# Mutational analysis of a minibinder against an ASCH domain-containing protein

The binder covered a largely helical surface of its target, an ASCH domain-containing protein from Pseudomonadota, where nonpolar side chains lay among charged residues and short loops.

Target sequence: MSASTPVVEAFVAHARAALPQENIGRYKIRTYSSSRAVGDAIIGLILSGEKTGTFSLAAEFDGQPDAIPQVGDYYVITNFDGEPALLYRVTAIEQVQFTGINDEHVQVEGPAARTVAVWRKIHWDYWGAILRAQGREPSETMPVIFQRFELLFPRDR

Starting minibinder sequence: QSFLLFFLDEKELKRQLEGFIKFLKRILADPEYGSDFFQARIKSLLSRLEEARDSGDPEAMAEAIEEAMEFLFDENGSSDINAFQ

In silico complex, binder last:
Amino acid sequence: MSASTPVVEAFVAHARAALPQENIGRYKIRTYSSSRAVGDAIIGLILSGEKTGTFSLAAEFDGQPDAIPQVGDYYVITNFDGEPALLYRVTAIEQVQFTGINDEHVQVEGPAARTVAVWRKIHWDYWGAILRAQGREPSETMPVIFQRFELLFPRDR
Amino acid sequence: QSFLLFFLDEKELKRQLEGFIKFLKRILADPEYGSDFFQARIKSLLSRLEEARDSGDPEAMAEAIEEAMEFLFDENGSSDINAFQ
């Protein structure tokens, strides 16, 4: 996982000061997209409460057991420039086969991806391209990690 | 014929279409980002989505959604950069 930086550490210090009851401990760092514009749009969805979870291909964590998301984990989400944008806490984790992702799971996504048909097409194409670049193929039974999270900081209210 | 018509009824199509419109508007709200080509392409996709919505034609809606999905994946702005860190 990405190492912390002074700007991320300062952001977390502000979050801790704003949320003393939360007892924010160690945290992981994540960036959602290789595109600045798409990444900023995804951050916007999280900040507005429209996106309350995400999906990862389980194979992403092969050889990296410490990076696997766990309930109670804190994440600082950084933008394309590495600047901290928000902090959330993981509230639920479920490993599900690709074809087992259902209508309830996809409701955690932004409005563009809240049907199973659209969610499957988006992720089949995305994960398929990644796997094929590694000489592998996507599978209808490939394990997916579903997570829910709760936005903790900032709260622009 | 669009594959989305086999999976989504008209109400679901409209909901998905509005979701894509909202997402593309968020992309455009950040004027500093993306090449001029990228921004022009997003504006074109948004226009086609809005025209499809106004037409009320399920086929036009499904086609506009599929076009938007394909472009966003081809930009390799596909999400979850953490898969590679």

Binder helix 2 reached from target A41, L45 and E50 to A112 and V118. Helix 1 met target A117, and helix 4 lay along the target stretch from V118 to Y126. All structures and binding effects were computed with a model, and none was measured. Each round mutated the best design so far, termed the baseline.

## Round 1

L4M, F23H and L72V were applied together. F23, in helix 2, rested on target A41 and L45, L4 grazed target A117 and V118, and L72 had no stable contact. Predicted binding was much weaker, and the mutations were discarded. No reliable pose emerged, although polar histidine plausibly suited the nonpolar patch poorly.

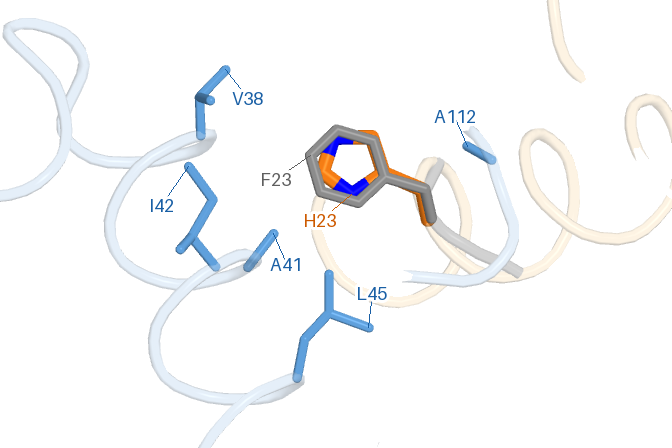
F23H overlaid on the earlier pose near target A41 and L45, with the old side chain gray, the new one orange and target residues blue. These views use one predicted model apiece and draw its polar contacts as dashes; the description keeps to bonds found in a majority of the models.

## Round 2

L8I and F20G accompanied L72K in helix 4. Loop residue L8 had touched target T115, while F20, in helix 2, covered target A112 and V118. The set was predicted to be severely damaging and was dropped. The binder could not be placed confidently. Glycine may have both removed packing and loosened the helix, but its effect was not isolated.

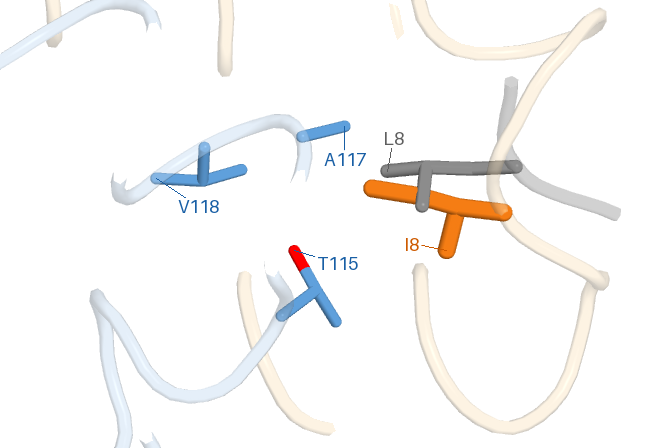
L8I beside target T115, A117 and V118.

## Round 3

D80W and A83D altered the C-terminal loop, where D80 skimmed target Y32, S33 and Y126 and A83 had no regular partner. The variant scored far below the baseline, which was kept. Its pose was uncertain, and the sparse original contacts did not explain the loss.

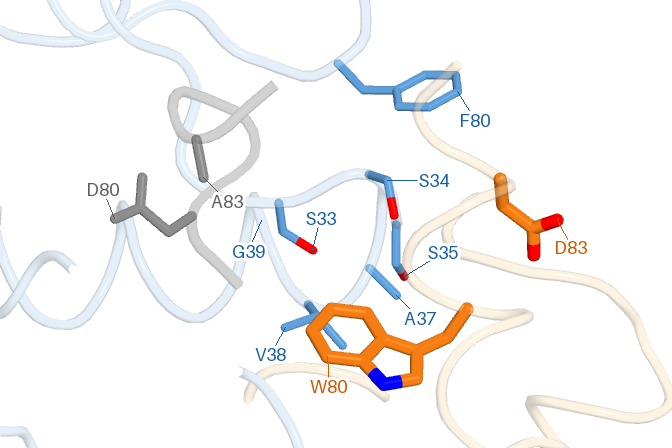
D80W and A83D overlaid on the earlier pose near target S33, S34 and V38.

## Round 4

Q1E, F3Y and I27V changed peripheral positions. Only I27, in helix 2, had reached the target, brushing A37, V38 and A41. The combination was predicted to improve binding and became the baseline. Y3, in helix 1, packed against target A117 and hydrogen-bonded to its backbone, and binder L8 also gained contact with A117. The added hydroxyl offered a possible explanation.

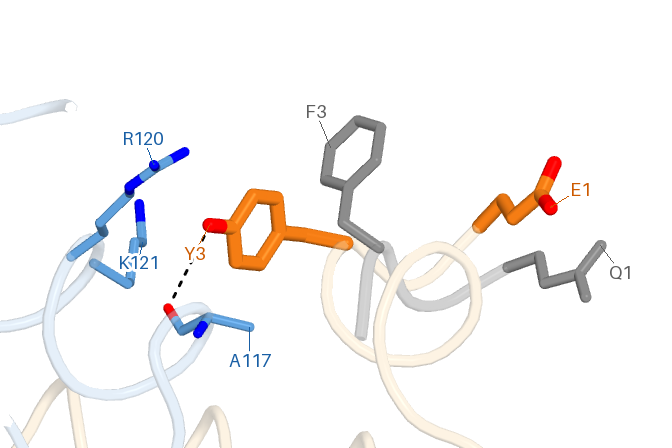
F3Y and Q1E with target A117, R120 and K121.

## Round 5

M69I and N76M both lay in helix 4. M69 had contacted target V118, K121 and I122, while N76 hydrogen-bonded to target S33 and leaned on Y126. Predicted binding was stronger, and both were carried forward.

I69 retained target K121 and I122. M76 spanned target V38 and Y126 and hydrogen-bonded through its backbone to S34. This longer reach may have helped, even though binder Y3 lost its hydrogen bond.

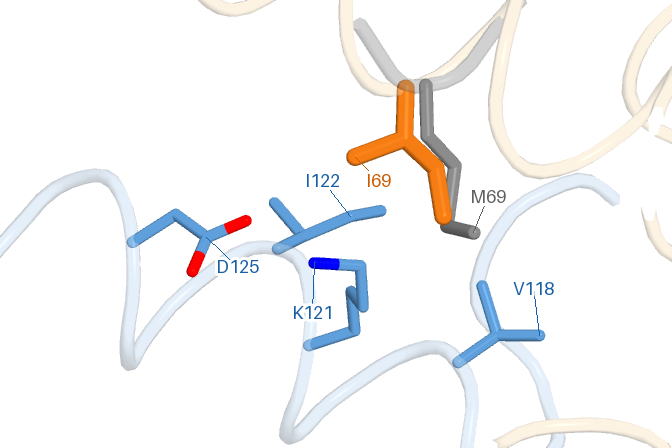
M69I among target V118, K121, I122 and D125.

## Round 6

This round combined R26H, F38M, F84Y and Q85F. R26, in helix 2, had lain across target A41, G44 and L45, with hydrogen bonds to G44 and S48 and a salt bridge to E50. F38 touched target A37, F84 target Y32 and Y126, and Q85 target E60.

The mutations were predicted to impair binding greatly and were rejected. The pose shifted, with H26 retaining only target A41, Y84 moving onto target A41, I42 and L45, and F85 onto A112 and I122. The aromatic tail may have competed for the surface beneath helix 2.

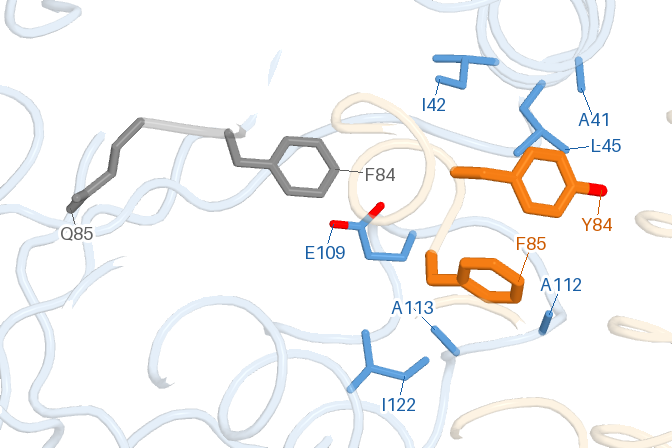
F84Y and Q85F near target A41, L45, A112 and I122, with the old binder overlaid on the new pose.

## Round 7

L8I was paired with K22D. L8 had contacted target T115 and A117, and K22, in helix 2, formed a salt bridge with target E50. The pair scored below the baseline and was not kept. I8 lost target T115, and D22 placed a negative charge beside target E50, making repulsion a likely contributor.

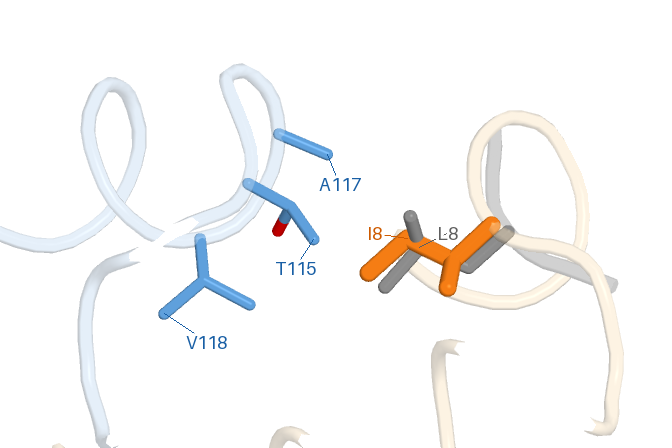
L8I near target T115, A117 and V118.

## Round 8

L45T, E75L, M76Q and N82G followed. Binder L45 and N82 lacked stable contacts, E75 hydrogen-bonded to target S35 and touched V38, and M76 spanned target V38 and Y126. The set was predicted to be tolerated, leaving the baseline unchanged. L75 and Q76 both met target V38, and a hydrogen bond from Q76 to target S33 perhaps offset the lost interactions.

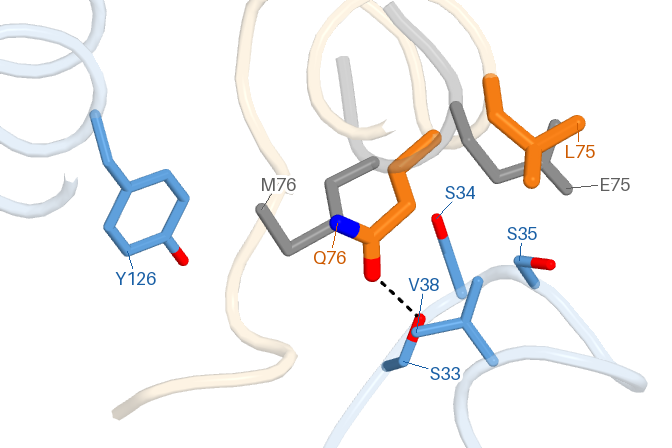
M76Q and E75L with target S33, S35, V38 and Y126.

## Round 9

L8K, R15M and F84Y replaced a leucine on target T115 and A117, an arginine grazing target T115, and a phenylalanine on target Y32 and Y126. Predicted binding was far weaker, so the baseline stood. K8 formed a salt bridge with target D103, but binder E12 also approached that acid, Y3 and L4 lost packing on target A117, and Y84 merely brushed target S56. These costs apparently outweighed the new charge pair.

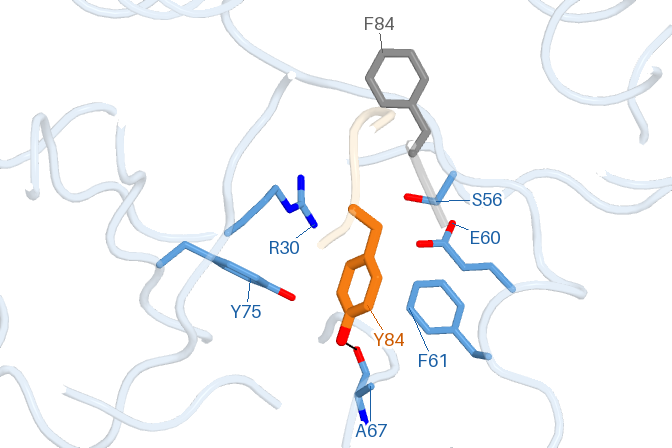
F84Y near target S56, E60 and F61, with the old binder overlaid on the new pose.

## Round 10

Y3F, F23Y and I69F each altered a helical contact. Y3 had met target A117 and K121, F23 target A41 and L45, and I69 target K121 and I122. Together they were predicted to be highly damaging and were discarded. Without a dependable pose, a buried hydroxyl at binder position 23 or crowding at 69 remained conjecture.

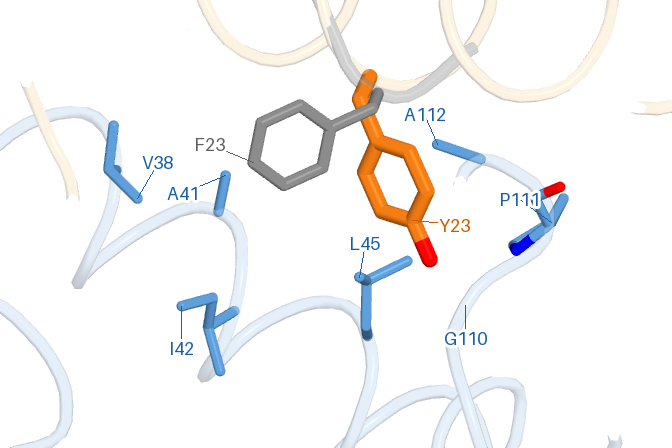
F23Y overlaid on the earlier pose near target A41, I42 and L45.

## Round 11

Q16T and K22R in helix 2 joined F73V and E75L in helix 4. Q16 had hydrogen-bonded to the target backbone at A112, R114 and T115, and K22 paired with target E50. F73 covered target D125, Y126 and A129, and E75 met target S35 and V38.

The set was predicted to be advantageous and became the baseline. T16 packed against target V118, R22 kept the salt bridge, and V73 retained target D125 and Y126. Both L75 and L72 contacted target V38. Smaller side chains may have let the helices settle better despite the lost hydrogen bonds, though no single mutation could be credited.

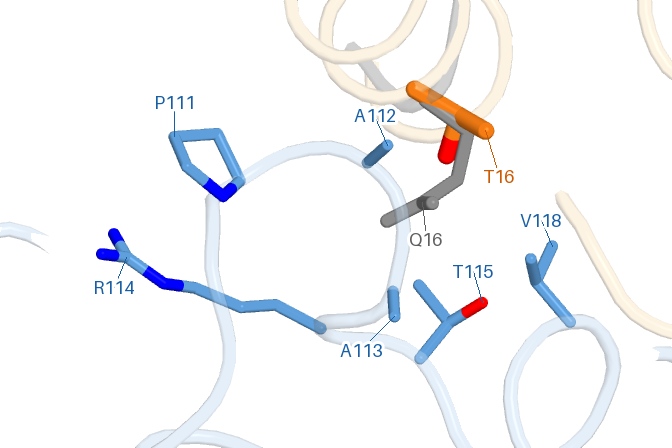
Q16T beside target A112, R114, T115 and V118.

## Round 12

Binder mutations I42L, M76Q and S79G came next. I42, in helix 3, had no stable contact, M76 spanned target V38 and Y126, and S79 hydrogen-bonded to the backbone of target S34. The variant scored about level with the baseline and was not adopted. Q76 preserved methionine's contacts and added a hydrogen bond to target S33, possibly compensating for the bond lost with S79.

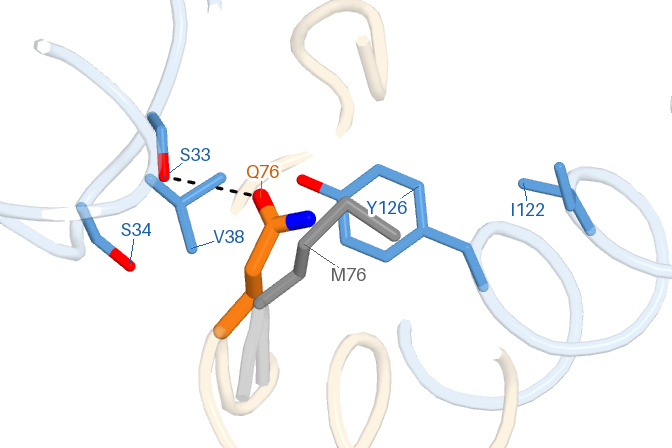
M76Q among target S33, S34, V38 and Y126.

## Round 13

F23L and R26M changed residues covering target A41 and L45, with R26 also paired to target E50. Predicted binding was essentially unchanged, and the baseline remained. L23 made only light contact, while M26 still lay across target A41, G44 and L45. Arginine's aliphatic stem therefore seemed more important than its charge.

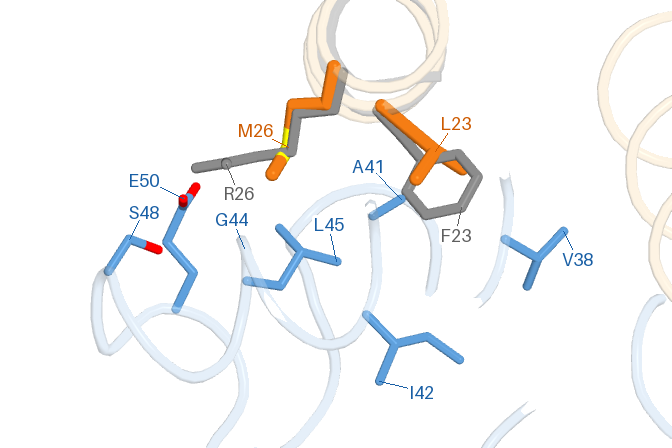
R26M and F23L with target A41, G44, L45 and E50.

## Round 14

V73Y, L75Y, F84M and Q85Y altered helix 4 and the tail. V73 had contacted target D125 and Y126, L75 target V38, and F84 target L57, E60 and I130, while Q85 made only glancing contacts. The variant scored far below the baseline and was dropped. Y73 kept its partners and M84 moved to target S33, but Y75 and L72 lost target V38. The bulky tyrosines may have unseated helix 4.

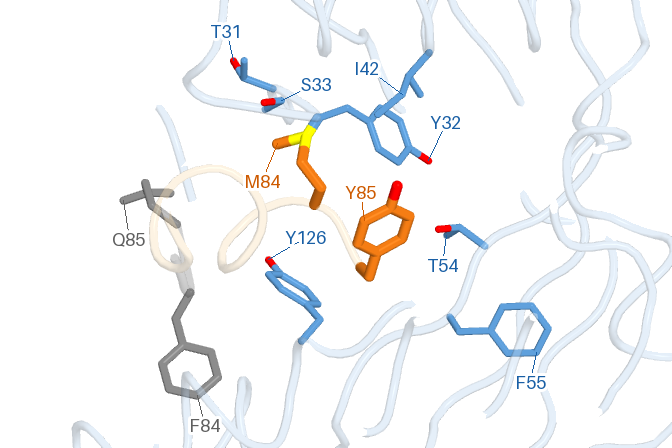
Q85Y and F84M near target T31, Y32 and S33, with the old binder overlaid on the new pose.

## Round 15

Y3K, Y33Q, A83I and Q85R replaced tyrosines resting on target A117 and R36, respectively, and two loosely engaged tail residues. They were predicted to be tolerated but were not carried forward. Neither K3 nor Q33 held a stable contact, and I83 and R85 only skimmed the target, suggesting that both tyrosines were dispensable in this baseline.

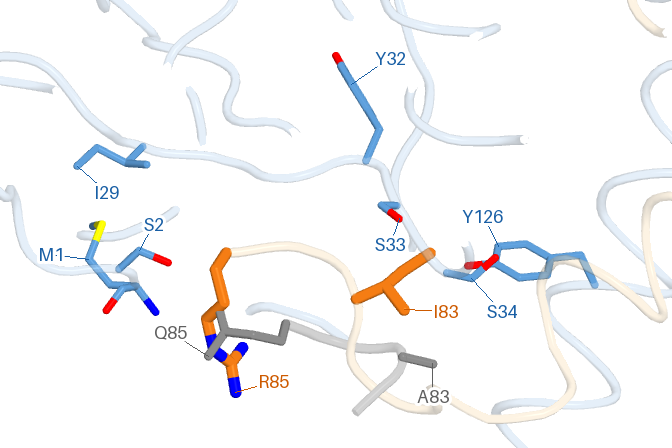
Q85R and A83I near target S2, Y32 and S33, with the old binder overlaid on the new pose.

## Round 16

R22Q, F38A, I69M and F84M were combined. R22 had paired with target E50, F38 grazed target A37, I69 met target K121 and I122, and F84 lay on target L57, E60 and I130. Predicted binding was comparable, and the baseline was retained. Q22, A38 and M84 all disengaged, while M69 added target V118. The salt bridge and tail packing thus appeared replaceable.

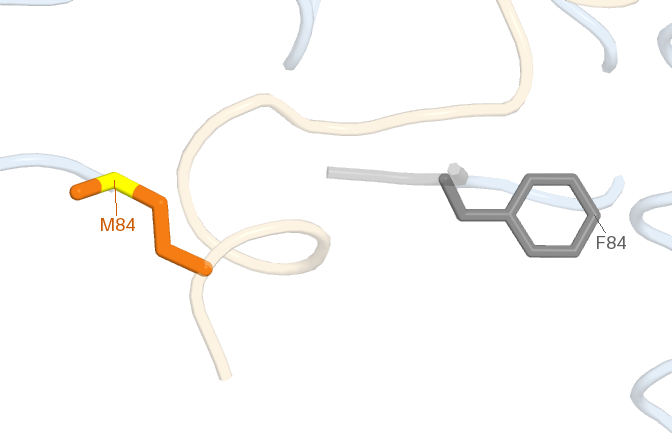
F84M with the old binder overlaid on the new pose and no target residue close enough to draw.

## Round 17

G19A, R22K and R26M in helix 2 accompanied M76Q. G19 had brushed target P111 and A112, both arginines paired with target E50, and M76 spanned target V38 and Y126. The predicted effect was neutral, so the baseline stayed. In a shifted pose, A19 packed against target P111 and A112, K22 kept its salt bridge and M26 its packing. Loosening of helix 4 from target V38 may have cancelled any gain.

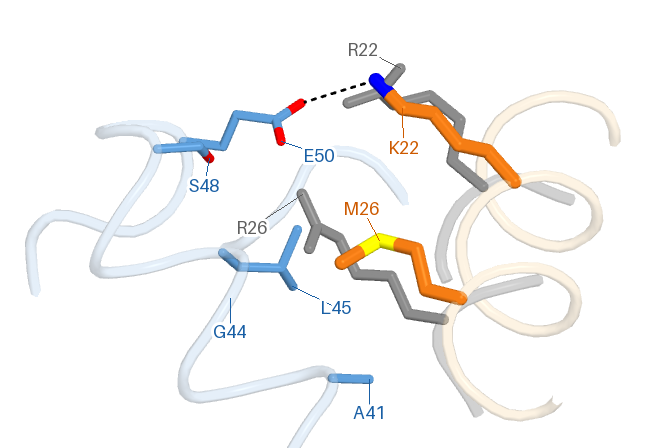
R26M and R22K beside target A41, L45, S48 and E50.

## Round 18

R26E and V27S changed neighbours in helix 2. R26 had covered target A41, G44 and L45 and paired with E50, while V27 touched target A37. The pair was predicted to impair binding and was rejected. S27 met target A41, but E26 held no stable contact. Glutamate probably suited neither the nonpolar patch nor the nearby acid.

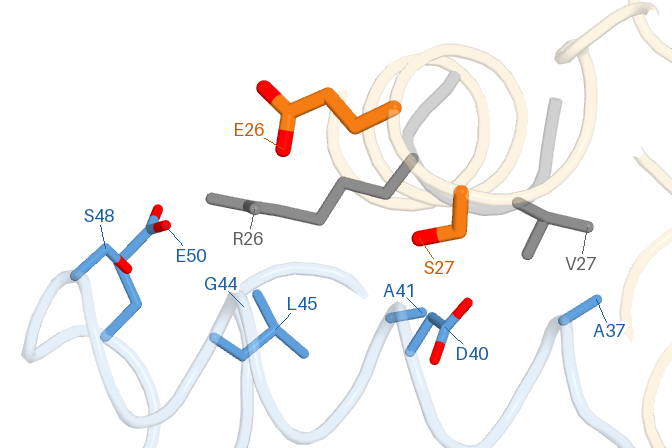
R26E and V27S with target A37, A41, L45 and E50.

## The resulting design and the target's preferences

The best design arose in round 11 and scored far above the start, with a confidently predicted interface. It carried Q1E, F3Y, Q16T, K22R, I27V, M69I, F73V, E75L and N76M.

Final sequence: ESYLLFFLDEKELKRTLEGFIRFLKRVLADPEYGSDFFQARIKSLLSRLEEARDSGDPEAMAEAIEEAIEFLVDLMGSSDINAFQ

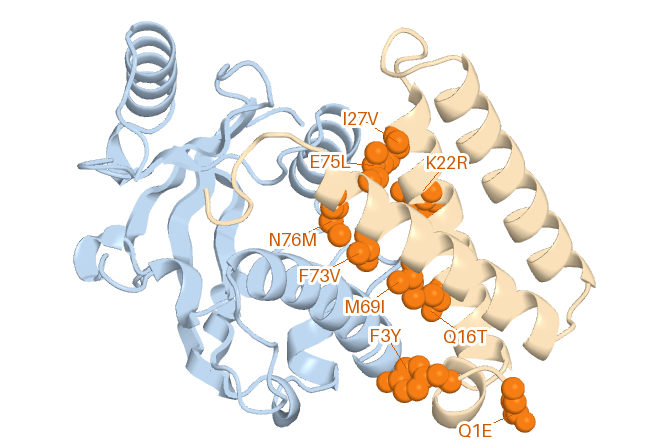
The final complex, with the target pale blue, the binder pale orange and side chains differing from the start as orange spheres.

Because mutations always came in groups, preferences at single positions remained inferences. The predictions favored nonpolar packing by helices 2 and 4. In helix 2, this meant phenylalanine at 20 against target A112 and V118, phenylalanine or leucine at 23, and a long arginine or methionine at 26 across target A41, G44 and L45. Position 22, beside target E50, accepted arginine, lysine or neutral glutamine.

In helix 4, the predictions favored isoleucine or methionine at 69 against target K121 and I122, compact valine at 73 against target D125 and Y126, leucines at 72 and 75 around target V38, and methionine or glutamine at 76.

Features to avoid, as judged from the lower-ranked combinations, were acids at binder positions 22 and 26, polar rings at 23, glycine at 20, and added aromatic bulk in helix 4 or the tail. Every set that replaced binder L8 also weakened predicted binding.